# Designing a minibinder against a Bradyrhizobium HEPN domain-containing protein

The target is a HEPN domain-containing protein from Bradyrhizobium, with this sequence: MSTGLSDKDMAVIFKKDAGDYMIAAENLRVDENSIWLVGPTNFMRSHAIELLLKAALLANGWTVEQCRKKLGHKLVEAMDEAEALGLTLTDQTKNVIRTLSPLHEDYTFRYQTRTHFPIKQSRLMQSLNYLIGYIQ

The starting binder, our first reference, is: MEFTDEQRRRLRRALLEIAEELGVDPSSAEKIYSALMNDDLDLGDRIFAIMRQFSDSPGGNRVVARMIAELAEILR

Every structure and outcome here is a computed prediction, with no measured affinity behind it.

## Variant 1

What does L43->V + F48->A do to the binder's third helix? It makes the design inferior by the score. F48 rests against target G39, P40, F43, F109 and R110, whereas alanine reaches only F43. Binder position 43 also trades target L37 for W36. Losing the ring's broad coverage is the likely cost, though either replacement could contribute.

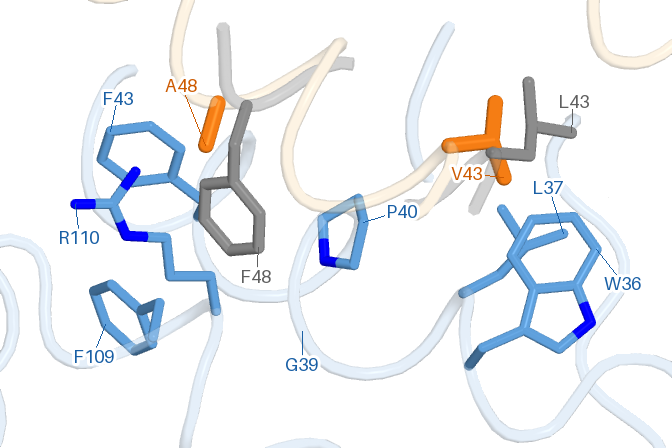
L43->V + F48->A near target W36, L37, P40 and F43, with old side chains gray, new ones orange and target residues blue. The close-ups each come from a single predicted structure, whose polar contacts are dashed; the description keeps to bonds found in a majority of the models.

## Variant 2

How does R52->S + N61->S fare? By the score it is inferior, and the binder cannot be placed reliably. In the reference, R52 in helix 3 lies against target Y107, and N61 in helix 4 hydrogen-bonds to target Y21 and H47. Serine may be too short for either job.

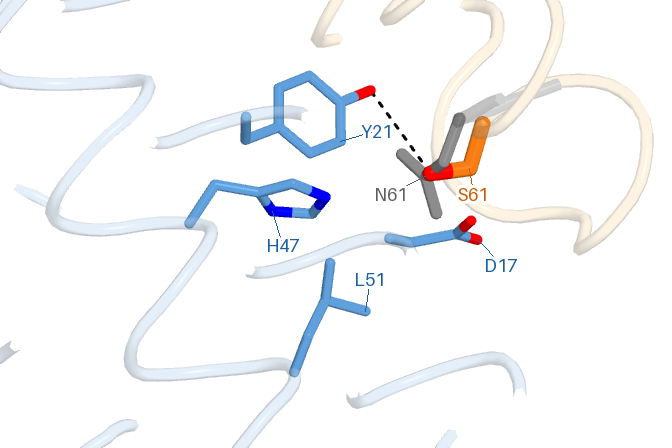
N61->S with target D17, Y21 and H47.

## Variant 3

What about N61->E + A65->T, both in helix 4? The score is essentially unchanged. Glutamate preserves the hydrogen bonds to target Y21 and H47, and threonine touches target D20 and Y21 as alanine does. Position 61 evidently can accommodate a negative charge.

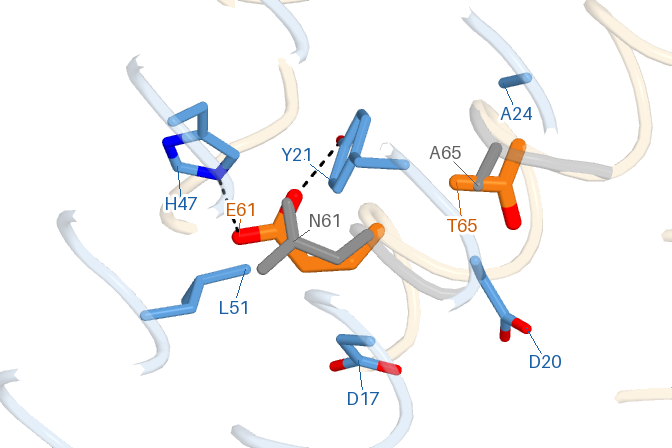
N61->E + A65->T with target D17, D20, Y21 and H47.

## Variant 4

Where does N61->H + A72->I lead? This variant is far inferior by the score, with no dependable binding arrangement. Both side chains grow, one at the hydrogen-bonding site and one where A72 meets target N27 and L28. Crowding at either is plausible.

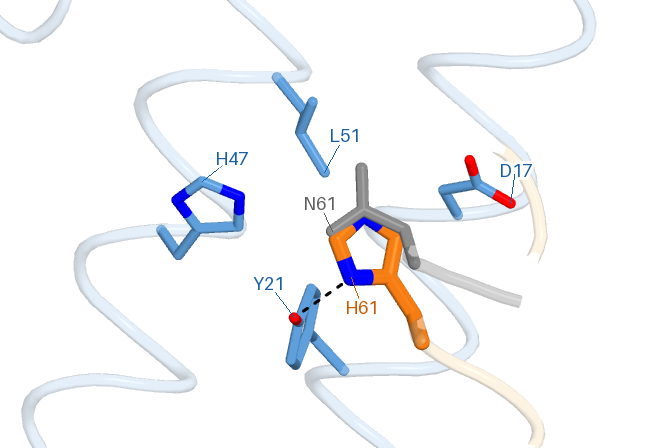
N61->H with target D17, Y21 and H47.

## Variant 5

And N61->D + A69->L? The pair is far superior by the score and becomes the reference. Aspartate keeps the hydrogen bonds to target Y21 and H47 and adds contact with target L51, despite the like charge of target D17 nearby. Farther along helix 4, A69 only grazes target A24 and N27, while leucine settles against D20, I23 and A24.

Added nonpolar packing and a well-fitting hydrogen-bond acceptor may both help, but their shares cannot be separated. The gain comes even though binder D42 and D45 lose their salt bridges to target R114.

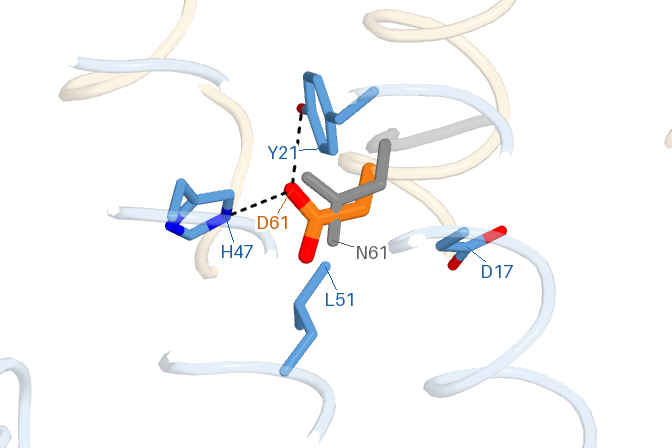
N61->D with target D17, Y21, H47 and L51.

## Variant 6

What happens with I68->V + A72->M in helix 4? The score rates it far inferior. Valine still touches target A24 and M44 but loses L28, and methionine finds only alanine's partners, target N27 and L28. The pair may leave a gap at one position while crowding the other.

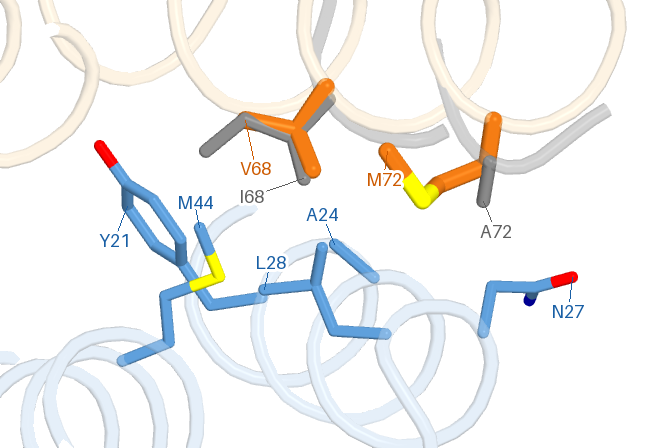
I68->V + A72->M with target A24, N27, L28 and M44.

## Variant 7

How does S55->L, in the loop after helix 3, compare? It is far inferior by the score. Serine just brushes target Y21 and H47, whereas leucine presses on F43 and H47. Meanwhile binder M51 loses target H47, and D61 stops packing against target D17 and Y21. Leucine seems to make its contacts by displacing its neighbors.

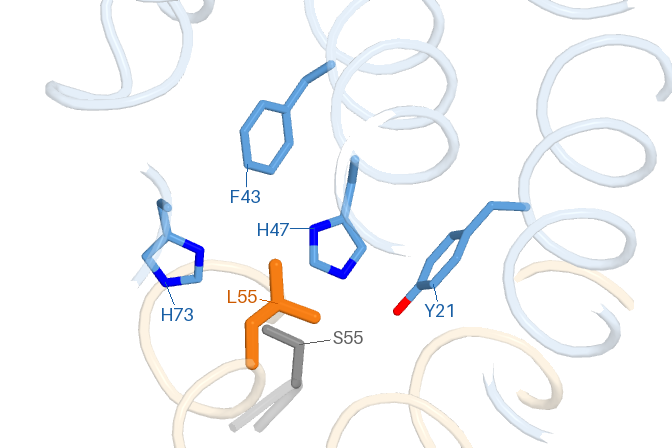
S55->L with target Y21, F43 and H47.

## Variant 8

What is the effect of I47->K in helix 3? By the score, the variant is far inferior, and its position on the target becomes uncertain. Isoleucine sits against target P40 in a nonpolar patch, where a lysine would probably have to bury its charge without a partner.

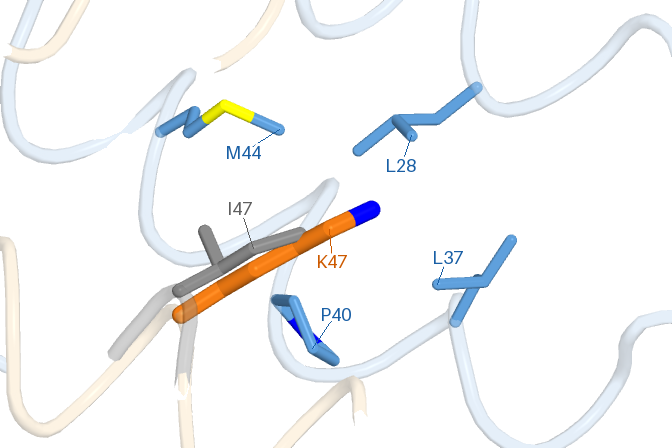
I47->K with target L28, L37, P40 and M44.

## Variant 9

How does helix 3 take F48->Y + M51->L? The outcome is inferior by the score. Tyrosine keeps target F43 and R110 but loses Y107. Leucine keeps target Y21, F43 and M44 but misses H47, perhaps because it lacks methionine's reach. Even chemically conservative replacements can thin an interface.

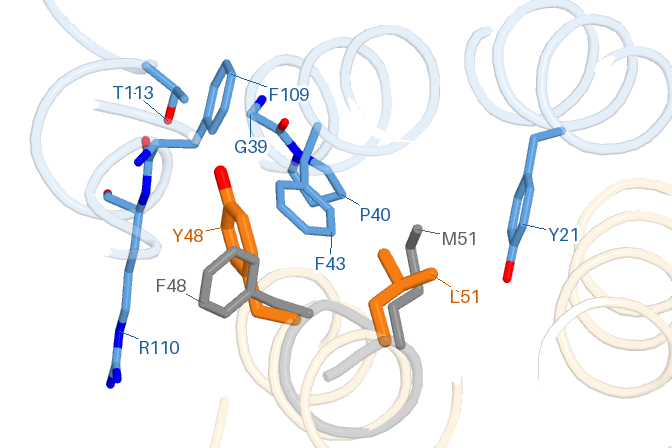
F48->Y + M51->L with target Y21, F43 and R110.

## Variant 10

What does R52->S + D61->S do to the current reference? It gives a design far inferior by the score. R52 packs against target F43 and hydrogen-bonds to the H104 backbone, while S52 only touches Y107. S61 retains a hydrogen bond to target H47 and has a backbone-mediated one to Y21, but loses aspartate's packing. As in variant 2, the paired serines appear too small.

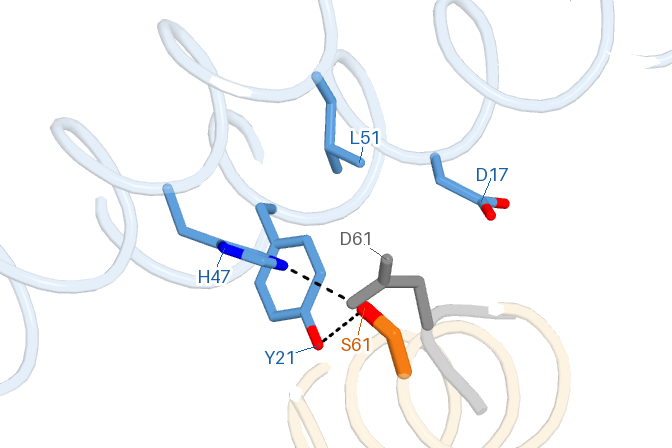
D61->S with target D17, Y21, H47 and L51.

## Variant 11

What comes of F48->M + L75->A? The score ranks it inferior. Methionine keeps the ring's partners, target F43, Y107 and R110, and adds P40. Near the end of helix 4, alanine gives up leucine's faint contact with target L28. These contacts do not clearly explain the decline, although a rigid ring may fit position 48 better.

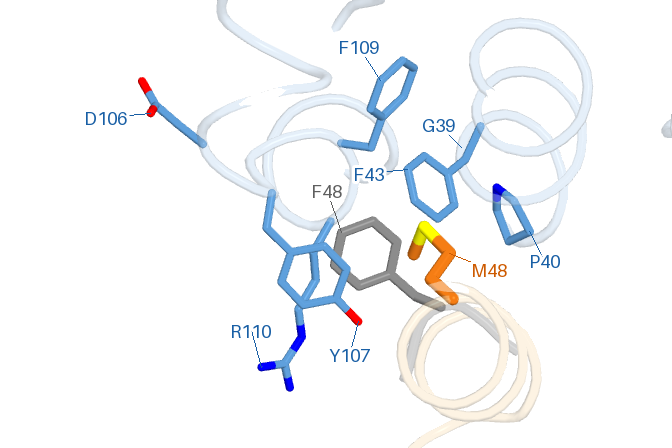
F48->M with target P40, F43, Y107 and R110.

## Variant 12

What does A65->I do in helix 4? It is superior by the score and is carried forward as the reference. Alanine touches target D20 and Y21, and isoleucine extends that contact to D17. Neighboring binder R62 gains a salt bridge with D17, though it also approaches the positive target K16. The larger side chain probably fills spare room beside the Y21 ring.

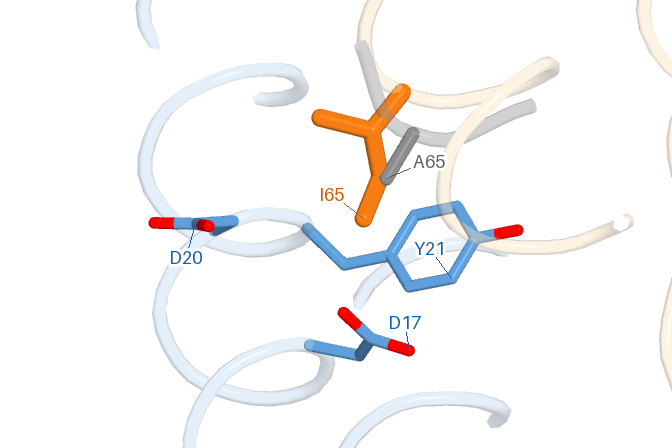
A65->I with target D17, D20 and Y21.

## Variant 13

How about L41->E, in the loop before helix 3? The score stays about level. Leucine scarcely reaches target R110, and glutamate makes no lasting contact. An opposite charge in the vicinity does not guarantee a salt bridge.

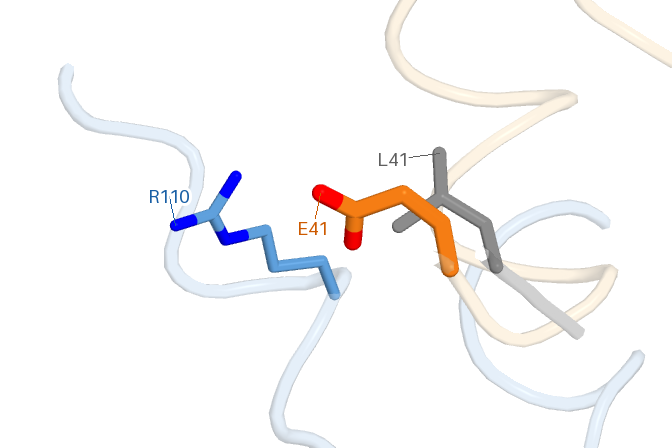
L41->E with target R110.

## Variant 14

What follows from D61->Y + R62->Y? The variant is far inferior by the score, and no reliable complex emerges. It replaces both D61, which hydrogen-bonds to target Y21 and H47, and R62, which forms salt bridges with target D17 and D20. Bulky, uncharged rings probably suit this polar site poorly.

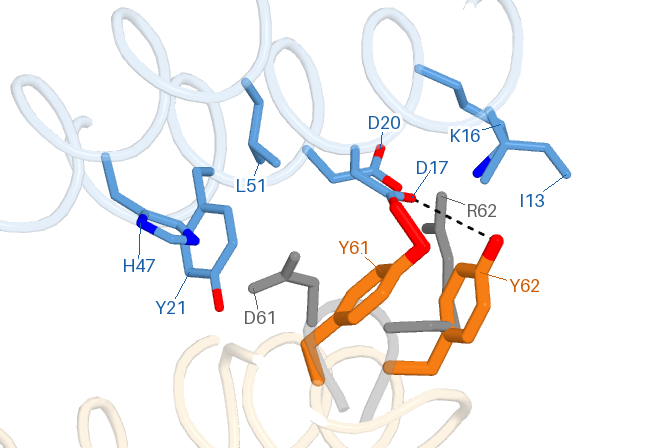
D61->Y + R62->Y with target D17, D20, Y21 and H47.

## Variant 15

What does D42->S + G44->S do around the start of helix 3? It roughly ties the reference by the score. Position 42 loses a marginal contact with target W36. Glycine hardly meets the target, while S44 hydrogen-bonds to the W36 backbone and touches P40. Binder D45 loses packing against target R110, which may offset those additions.

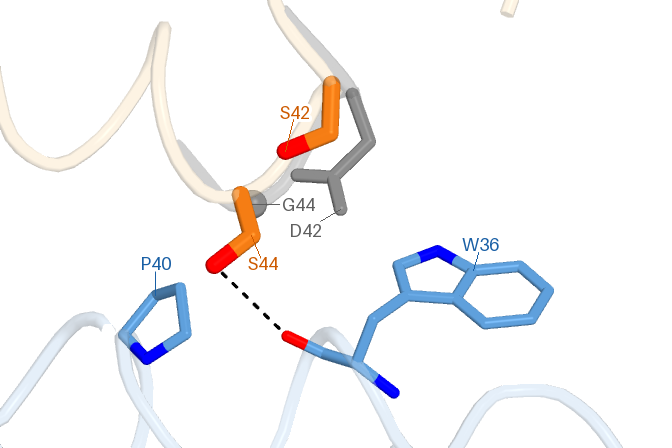
D42->S + G44->S with target W36 and P40.

## Variant 16

How does S55->T + L69->V turn out? The score shows little difference. Threonine firms up serine's light contact with target H47, and valine keeps target A24 but loses leucine's contact with N27. Either both replacements are tolerated or their effects cancel.

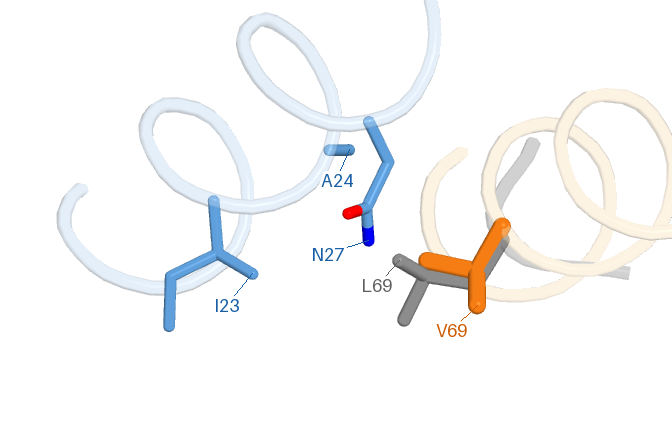
L69->V with target I23, A24 and N27.

## What this target wants from a binder

The best design is variant 12, which carries N61->D + A65->I + A69->L and is far superior to the start by the score. Its sequence is: MEFTDEQRRRLRRALLEIAEELGVDPSSAEKIYSALMNDDLDLGDRIFAIMRQFSDSPGGDRVVIRMILELAEILR

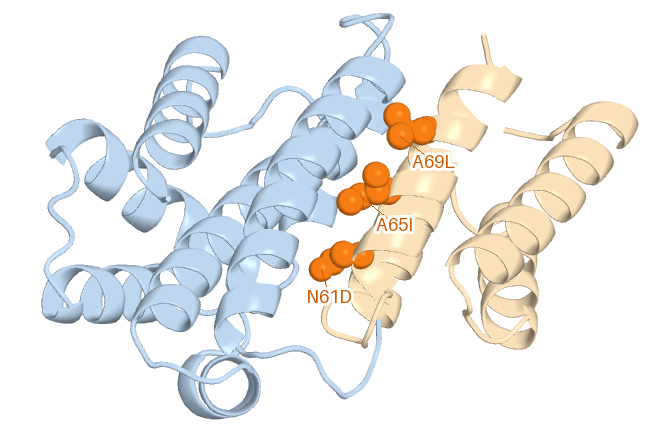
The final complex, with the target pale blue, the binder pale orange and side chains that differ from the start as orange spheres.

Along binder helix 4, the predictions favor a hydrogen-bond acceptor at 61 facing target Y21 and H47, with aspartate in the best design, and arginine at 62 beside target D17 and D20. Nonpolar side chains continue the interface: isoleucine at 65 against target Y21, isoleucine at 68 against A24, L28 and M44, and leucine or perhaps valine at 69 against A24. Isoleucine at 65 is the only gain isolated by a single replacement.

In helix 3, they favor keeping I47 against target P40, F48 against F43 and Y107, M51 against Y21, F43 and M44, and R52 reaching the H104 backbone. Binder positions 41, 42 and 44 look more forgiving.

The clearest things to avoid, according to the predictions, are lysine at 47 and leucine at 55, where a small polar residue fits. Serine or a ring at 61 and a larger residue at 72 also appear only in inferior variants, although always alongside another replacement.